Designing a minibinder against a transthyretin-like protein

How does a small protein grip a surface that mixes exposed aromatic rings, charged side chains and strand backbone? The rings need cover from water, while polar groups need partners to replace the water they lose. This is the problem posed by a transthyretin-like family-containing protein from Caenorhabditis angaria.

The target sequence, possibly one domain of the protein: MIFPIFSIFLLISLTSSTEIYIQGSMKCNLNSEFRAKIDLIEEDATYLSSDLIKSKFLGTKSSGVSHNFSIKGTFDGGDGVLDNEYEPVLIIHHNCMDNPDGFGNVYRRFKTVPIWTPSANFTGLSFKLDNRLDENLPQ

The starting 68-residue binder: QSDKYIEVTIYFKDLKDTDGDPDEAVERRLRFPLSASRSEIRRAVEEEERRLEEEYGADDFLVLWRER

Backbone model:
């Protein structure tokens, strides 16, 4: 008669991963040709380490000023989830700079997601890249 | 560990790999002494890009430079 209760708790503990989906747009007003590398990163809540989950390359040769992107990855924490929450981070490395040899980055931290969440979506983002160089993450 | 250097990272897509995510970024890293000129670095990067075109079919590149 007690066994069904333990089975329910065991089933909850079998959920081991969260799918994170991020969608938005980025634009470069400096020129119509730019490149970007979009990184989906799981940061440790203590900021001691980070894991690269997925990385995408975006090149554009169109005259359009705004270009859509999406990136999706599975967060499972590996050995490093200390607070039962995932901290999703997006880093966009880009060359949308006045200096033709220059480079920049955009750093965006999202609201933490409990590890038992099946999926979380962060949509409707908009990034202006022009000469943007946010602080670098710890190596 | 005391020596600094210039690290150049080249990001591209592997266009010959049909089994994976076609937009996945792949990287190649190059290291240069701090004394290297910008033109030397640019020339070496262009040569590496040609090798990446041959090896991966890559046709577009993002090049980032960082002192380490």
């Amino acid at each position: 008669m007690i066994f069904p209760i333990f089975s329910i708790f065991l089933l909850i503990s079998l959920t081991s991963s969260t799918e994170i989906y991020i969608q938005g747009s980025m634009k470069c007003n400096l020129n119509s040709e730019f490149r970007a590398k979009i990184d989906l990163i799981e940061e440790d809540a203590t900021y001691l380490s980070s894991d690269l989950i997925k990385s995408k390359f975006l090149g554009t040769k169109s005259s359009g000023v705004s270009h859509n992107f999406s990136i999706k990855g599975t967060f499972d924490g590996g050995d490093g989830v200390l607070d039962n929450e995932y901290e999703p981070v997006l880093i966009i490395h880009h060359n949308c700079m006045d200096n033709p040899d220059g480079f920049g980055n955009v750093y965006r931290r999202f609201k933490t997601v409990p590890i038992w969440t099946p999926s979380a979506n962060f949509t409707g983002l908009s990034f202006k890249l022009d000469n943007r160089l946010d602080e670098n993450l710890p190596q | 560990q005391s020596d600094k250097y210039i690290e150049v990272t080249i990001y591209f897509k592997d266009l010959k790999d049909t089994d994976g995510d076609p937009d996945e970024a792949v990287e190649r890293r190059l290291r240069f002494p701090l004394s290297a000129s910008r033109s030397e670095i640019r020339r070496a990067v262009e040569e590496e890009e040609r090798r990446l075109e041959e090896e991966y079919g890559a046709d577009d590149f993002l090049v980032l430079w960082r002192e380490r």

Nothing here has been made or tested, so every structure and binding effect is a prediction. Each variant changes only the binder and is compared with the working design, the best one so far.

Q: Suppose the starting binder receives Tyr11→Trp/Lys13→Arg. What happens to predicted binding?

A: It increases, and this becomes the working design. On the first strand, Trp11 keeps tyrosine's contacts with target Lys37 and Phe57 and also reaches Phe103. Loop residue 13 stays against Phe57. Binder Leu62 gains both target rings, although binder Arg42 loses its salt bridge to target Asp101. Better ring coverage may explain the gain, but neither change can claim it alone.

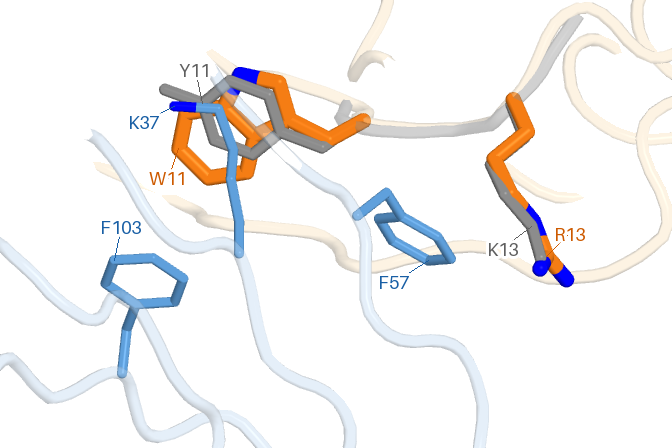
Tyr11→Trp/Lys13→Arg near target Lys37, Phe57 and Phe103, with old side chains gray, new ones orange and target residues blue. Throughout, dashed lines are the polar contacts of just the one model drawn; only those that persist from model to model count as bonds in the text.

Q: Does Trp11→Pro/Arg13→Pro/Arg38→Pro reduce predicted binding?

A: Yes, sharply, and the binder shifts position. Residue 11 loses target Phe103, and helix residue 38 loses its salt bridge to target Asp101. Proline lacks a backbone NH, so it probably also disturbs the strand and helix.

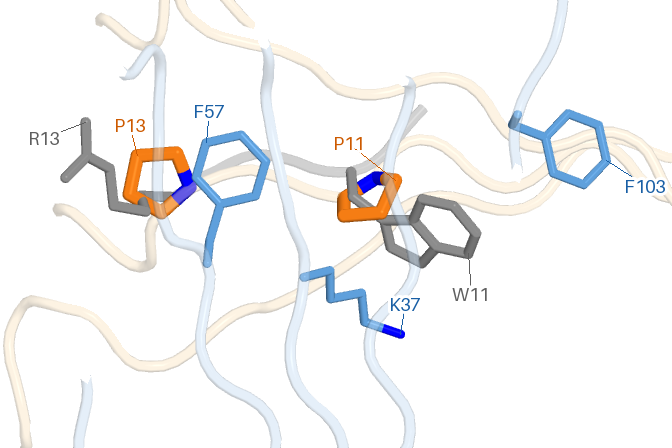
Trp11→Pro and Arg13→Pro beside target Lys37, Phe57 and Phe103.

Q: What is the net effect of Asp23→Trp/Asp60→Leu?

A: A large predicted loss, with no reliable binding arrangement. Both are loop positions. Asp23 shares a backbone hydrogen bond with target Phe57, while Asp60 forms a salt bridge with target Arg35 and hydrogen bonds with target Thr60. Leucine cannot supply those polar side-chain interactions.

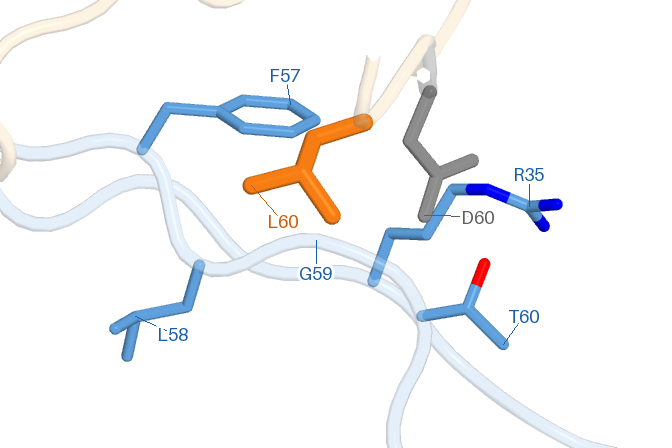
Asp60→Leu laid onto the earlier pose, near target Arg35, Phe57 and Thr60.

Q: Is Phe12→Val/Val63→Leu expected to enhance or reduce affinity?

A: It is expected to reduce it greatly. Before and after, these strand residues only graze target Phe57 and Phe103, respectively. Yet binder Ala25 loses its backbone hydrogen bond to target Ser55 and its packing on Ser55 and Phe57. Altered packing within the binder may displace that loop.

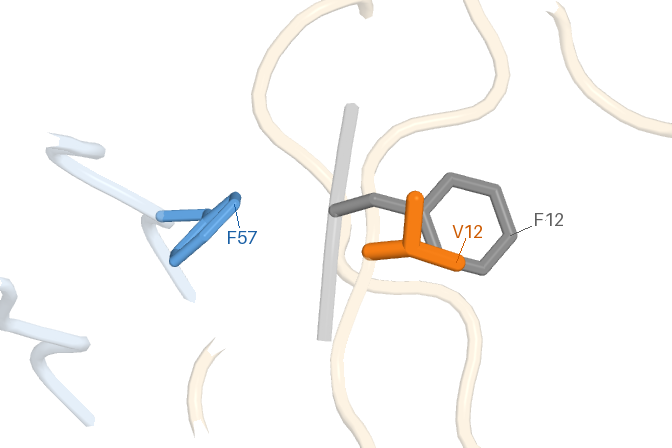
Phe12→Val beside target Phe57.

Q: What happens to predicted binding with Ala25→Arg/Leu62→Gly?

A: It falls steeply, and the model cannot place the binder with confidence. Ala25 nestles against target Lys37, Ser55 and Phe57, where arginine may be too bulky. Leu62, on the third strand, touches target Arg35, Ala36, Phe57, His93, Asn95 and Phe103. Glycine has no side chain to fill that space.

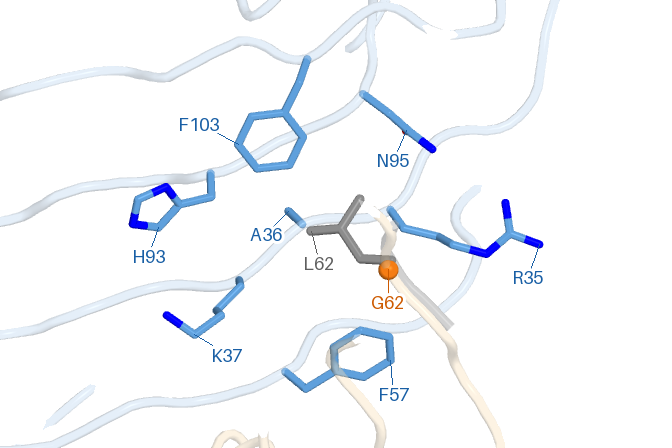
Leu62→Gly laid onto the earlier pose, among target Arg35, Ala36, Phe57, His93 and Phe103.

Q: Does Arg13→Tyr/Ala25→Phe weaken modelled binding?

A: Yes, severely, leaving no trustworthy pose. Both original residues rest on target Phe57. Added rings might seem good partners for it, but phenylalanine may crowd the close approach that lets residue 25 bond to the backbone of target Ser55.

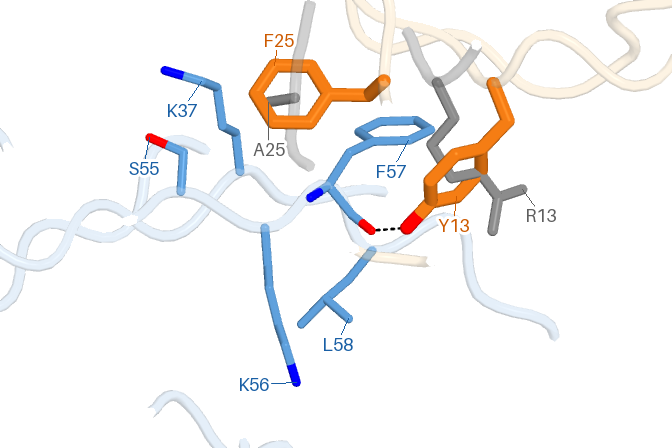
Ala25→Phe/Arg13→Tyr around target Lys37, Ser55 and Phe57.

Q: On balance, what does Asp21→Gln/Leu64→Met do?

A: Predicted binding declines. Neutral glutamine gives up loop residue 21's salt bridge to target Lys54, while residue 64 on the third strand stays against target Phe103. The lost charge pair is a plausible cause, despite a new hydrogen bond from binder Arg66 to target Gln139.

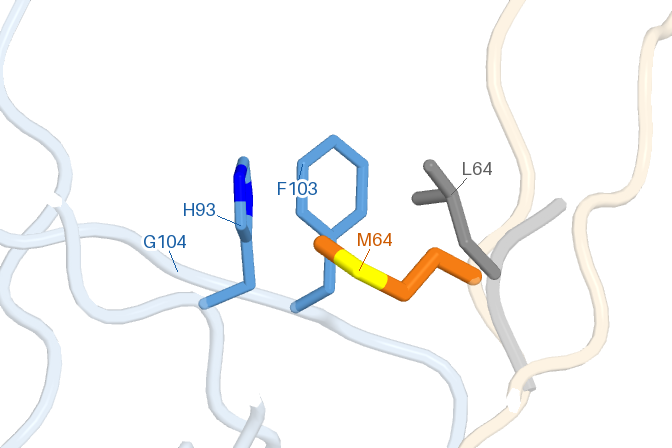
Leu64→Met near target His93 and Phe103.

Q: Should Phe61→Tyr/Leu62→Val raise or lower predicted affinity?

A: It should lower it. Loop residue 61 keeps its backbone hydrogen bond to target Arg35. Val62 picks up target Lys37 but no longer reaches His93, Asn95 or Phe103, and binder Trp11 loses target Phe57. Valine seems too short to span this patch.

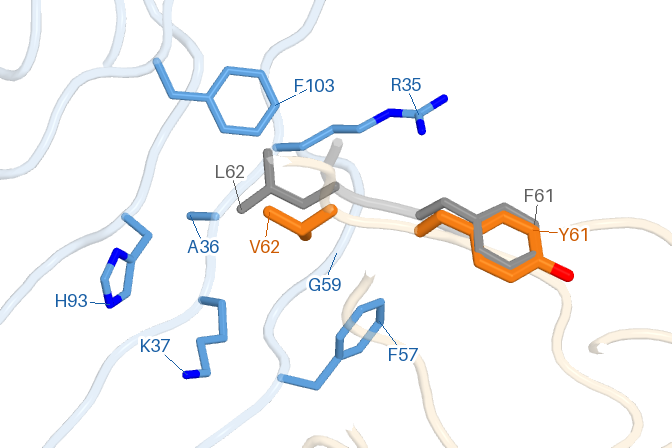
Leu62→Val/Phe61→Tyr near target Arg35, Lys37, Phe57, His93 and Phe103.

Q: Suppose Asp60→Asn/Phe61→Tyr is introduced. How does computed binding respond?

A: It drops heavily, and no convincing complex emerges. Asparagine keeps aspartate's shape but lacks the charge to pair with target Arg35. The previous variant retains a pose with Tyr61, so suspicion falls on Asn60, though it is not tried alone.

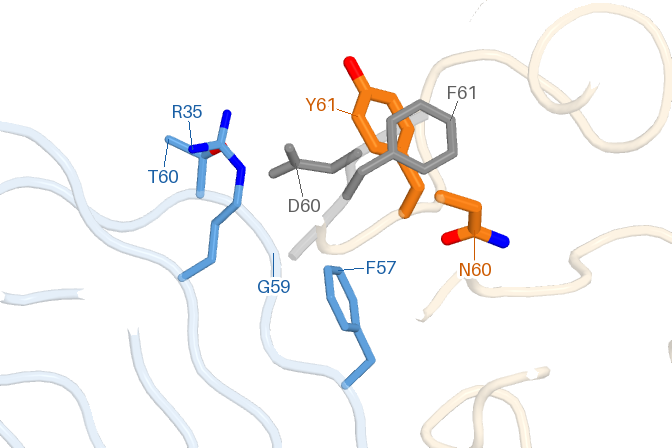
Asp60→Asn/Phe61→Tyr laid onto the earlier pose, beside target Arg35, Phe57 and Thr60.

Q: Does Arg13→His/Asp23→Asn/Leu62→Arg reduce predicted binding?

A: Yes, drastically, and the binder's placement becomes uncertain. All three original residues contact target Phe57. Arg62 would bring a positive charge into leucine's largely nonpolar packing, close to target Arg35. That is a likely liability, although the other changes may contribute.

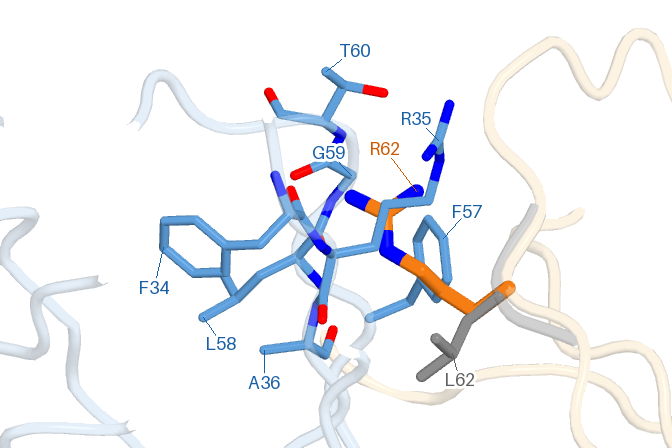
Leu62→Arg laid onto the earlier pose, near target Arg35, Ala36 and Phe57.

Q: What is the overall effect of Asp23→Tyr/Asp60→Tyr?

A: A major loss in predicted binding, again without a dependable pose. Tyrosine can form hydrogen bonds, but its large neutral ring is a poor substitute for Asp60's carboxylate beside target Arg35 and Thr60. Tyr23 may also unsettle the loop's backbone bond to target Phe57.

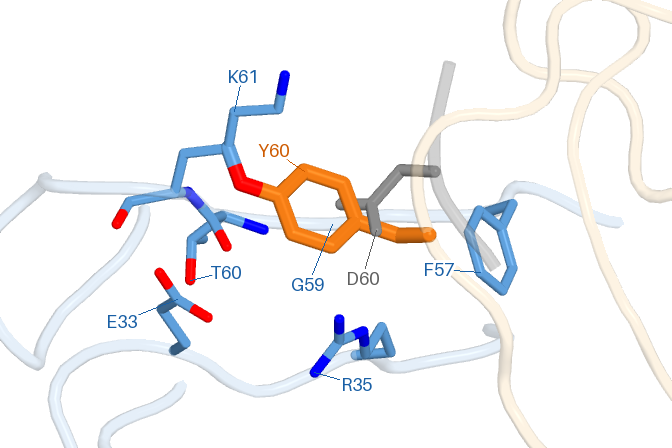
Asp60→Tyr near target Arg35, Phe57 and Thr60.

Q: Is Arg13→Ala/Leu64→Phe expected to strengthen or weaken binding?

A: Neither: the prediction is about level, and the working design stays. Ala13 still touches target Phe57, and Phe64 still touches target Phe103. Binder Asp23 gains a salt bridge to target Lys56, while binder Leu62 loses Phe57. Both positions appear to allow some latitude, unless their effects cancel.

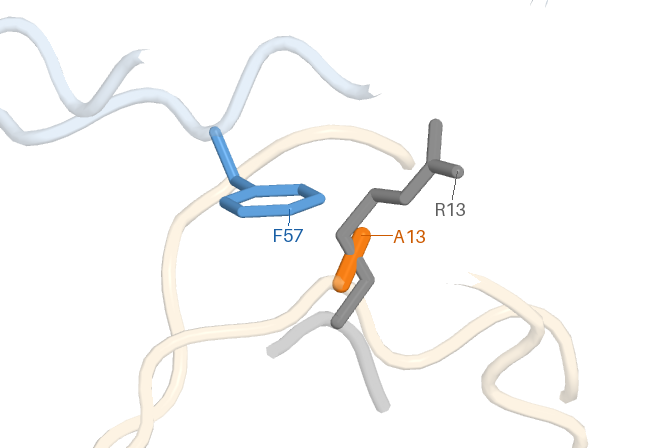
Arg13→Ala beside target Phe57.

Q: What happens to modelled binding after Trp11→Ala/Leu15→Asn?

A: It increases, giving a new working design. Ala11 keeps only target Lys37, giving up Phe57 and Phe103, and loop residue 15 has no lasting target contact in either form. Elsewhere, binder Glu27 forms a salt bridge with Lys37, Arg13 bonds to the backbone of Phe57, and Leu64 regains target His93. Removing the bulky ring may let these neighbours settle, though Asn15 could also matter.

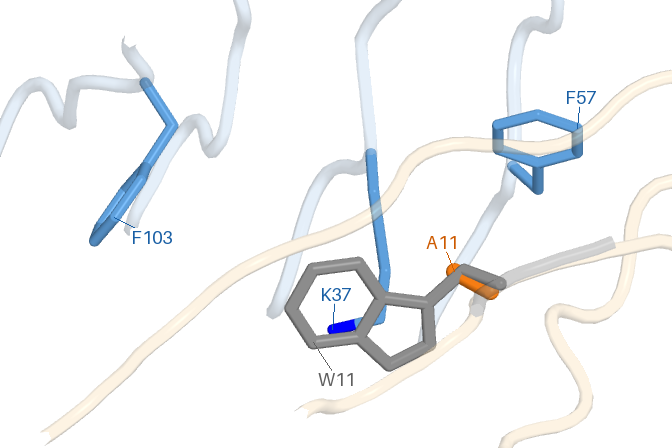
Trp11→Ala near target Lys37, Phe57 and Phe103.

Q: Does Ala11→Tyr/Arg13→Glu/Glu27→Gln lower predicted affinity?

A: Yes, greatly, and no credible pose remains. Gln27, on the second strand, cannot form the salt bridge with target Lys37, and Glu13 lacks arginine's side-chain donors for the backbone of target Phe57. The starting binder accommodates Tyr11, so the charge changes are the likelier causes.

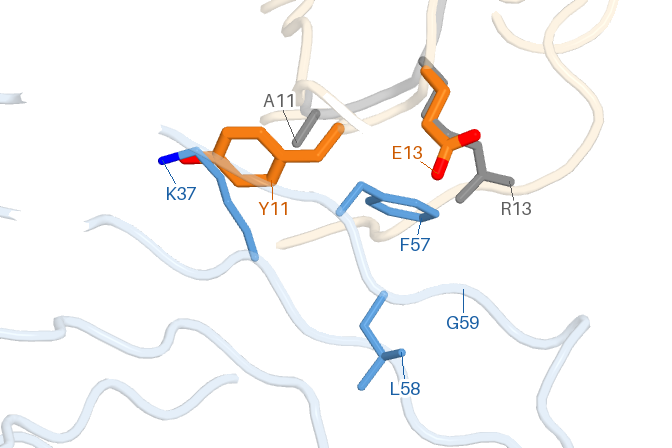
Ala11→Tyr/Arg13→Glu near target Lys37, Phe57 and Leu58.

Q: What net change follows Asp21→Glu/Ala25→Glu?

A: A large loss in computed binding. Residue 21 loses its light contact with target Lys54 and Lys56. Glu25 still touches target Ser55 and Phe57 but leaves Lys37 and Lys56, and binder residues 23 and 25 both lose their backbone bonds to the target. Despite the nearby lysines, room seems to matter more than charge at position 25.

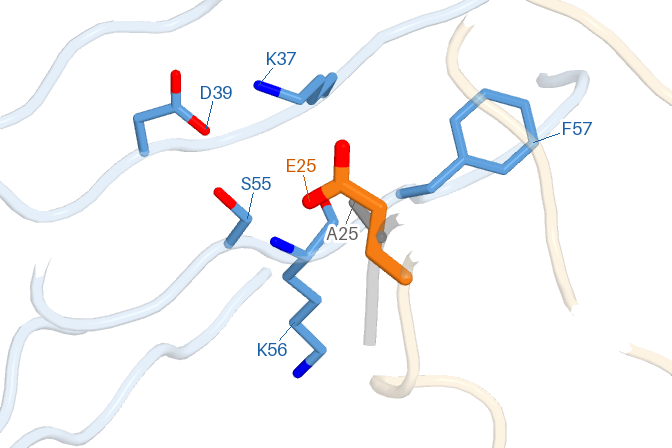
Ala25→Glu among target Lys37, Ser55, Lys56 and Phe57.

Q: Is Glu27→Asp/Asp60→Asn/Leu62→Tyr likely to enhance or reduce affinity?

A: A severe reduction is expected, with no well-defined complex. Asp27 shortens the reach toward target Lys37, Asn60 removes the charge facing target Arg35, and Tyr62 may overfill leucine's place between target Ala36, Phe57 and His93. Their separate costs are unknown.

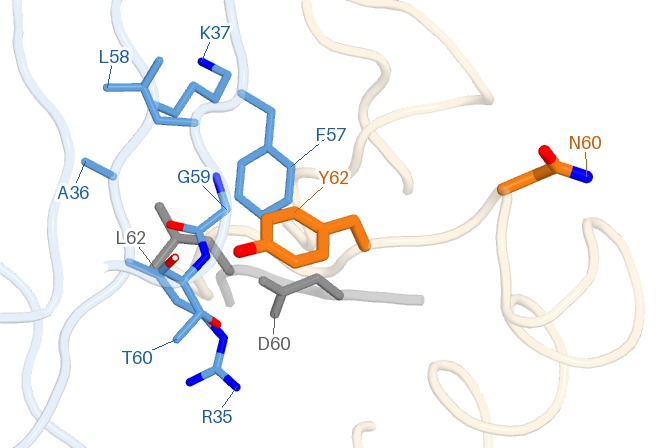
Leu62→Tyr/Asp60→Asn laid onto the earlier pose, near target Arg35, Ala36, Phe57 and Thr60.

Q: Suppose the changes are Glu24→Ile/Phe61→Met/Arg66→Tyr. What happens to predicted binding?

A: It decreases. Loop residue 24 still only brushes the target, and Met61 keeps the backbone bond to target Arg35. On the third strand, residue 66 trades a faint contact with target Asn136 for packing on Phe103. The contacts do not explain the decline.

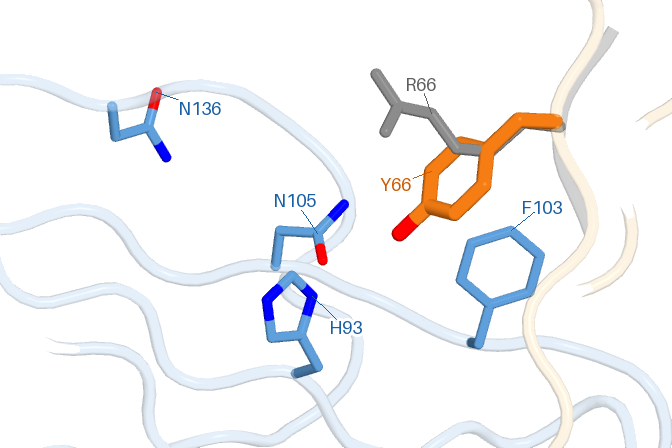
Arg66→Tyr near target His93, Phe103 and Asn136.

Q: Does Thr18→Lys/Ser35→Thr/Trp65→Met reduce predicted binding?

A: No, it increases it, and all three changes are kept. Binder loop residues 18 and 35 make no stable target contact before or after. On the third strand, Met65 packs against target Phe103, which tryptophan only skims. Binder Ala11 also gains target Phe57, and Asp60 packs against target Arg35. Flexible methionine may fit the ring better, but its contribution is not isolated.

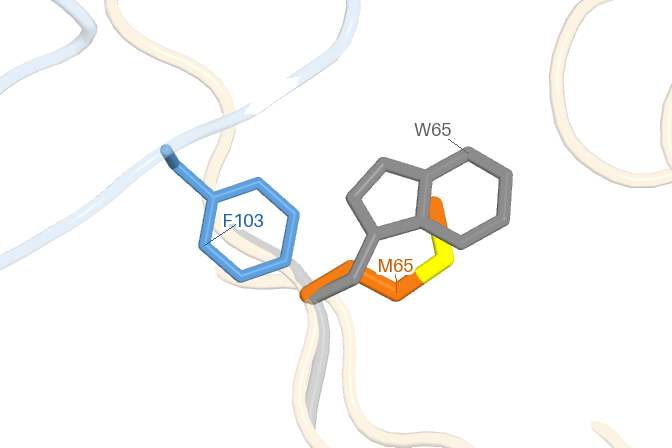
Trp65→Met beside target Phe103.

This last variant is the best overall, with a confidently modelled interface and far better predicted binding than the start. It carries Tyr11→Ala/Lys13→Arg/Leu15→Asn/Thr18→Lys/Ser35→Thr/Trp65→Met.

Its sequence: QSDKYIEVTIAFRDNKDKDGDPDEAVERRLRFPLTASRSEIRRAVEEEERRLEEEYGADDFLVLMRER

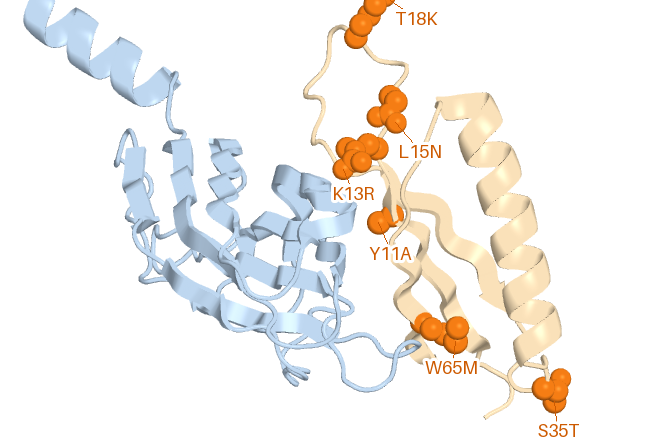
The final complex, with the target pale blue, the binder pale orange and side chains that differ from the start as orange spheres.

What does this target want? Since changes always come in groups, the lessons for single positions are inferences. The predictions favor leucine at binder position 62, spanning target Arg35, Ala36, Phe57 and His93, with nonpolar residues at 64 and 65 covering target Phe103. They favor small Ala25 and retained Asp23, whose backbones bond to target Ser55 and Phe57. Alanine suffices at 11, alongside Arg13, which packs on Phe57 and, in the final design, bonds to the backbone of target Leu58.

Around this packing, the predictions favor matched charges: binder Asp60 with target Arg35, Glu27 with Lys37, Asp21 with Lys54, and Arg38 with Asp101. They disfavor neutralizing those acids, enlarging Ala25, replacing Leu62, putting proline into strands or helices, and altering Phe12 and Val63 together, even though that pair scarcely meets the target.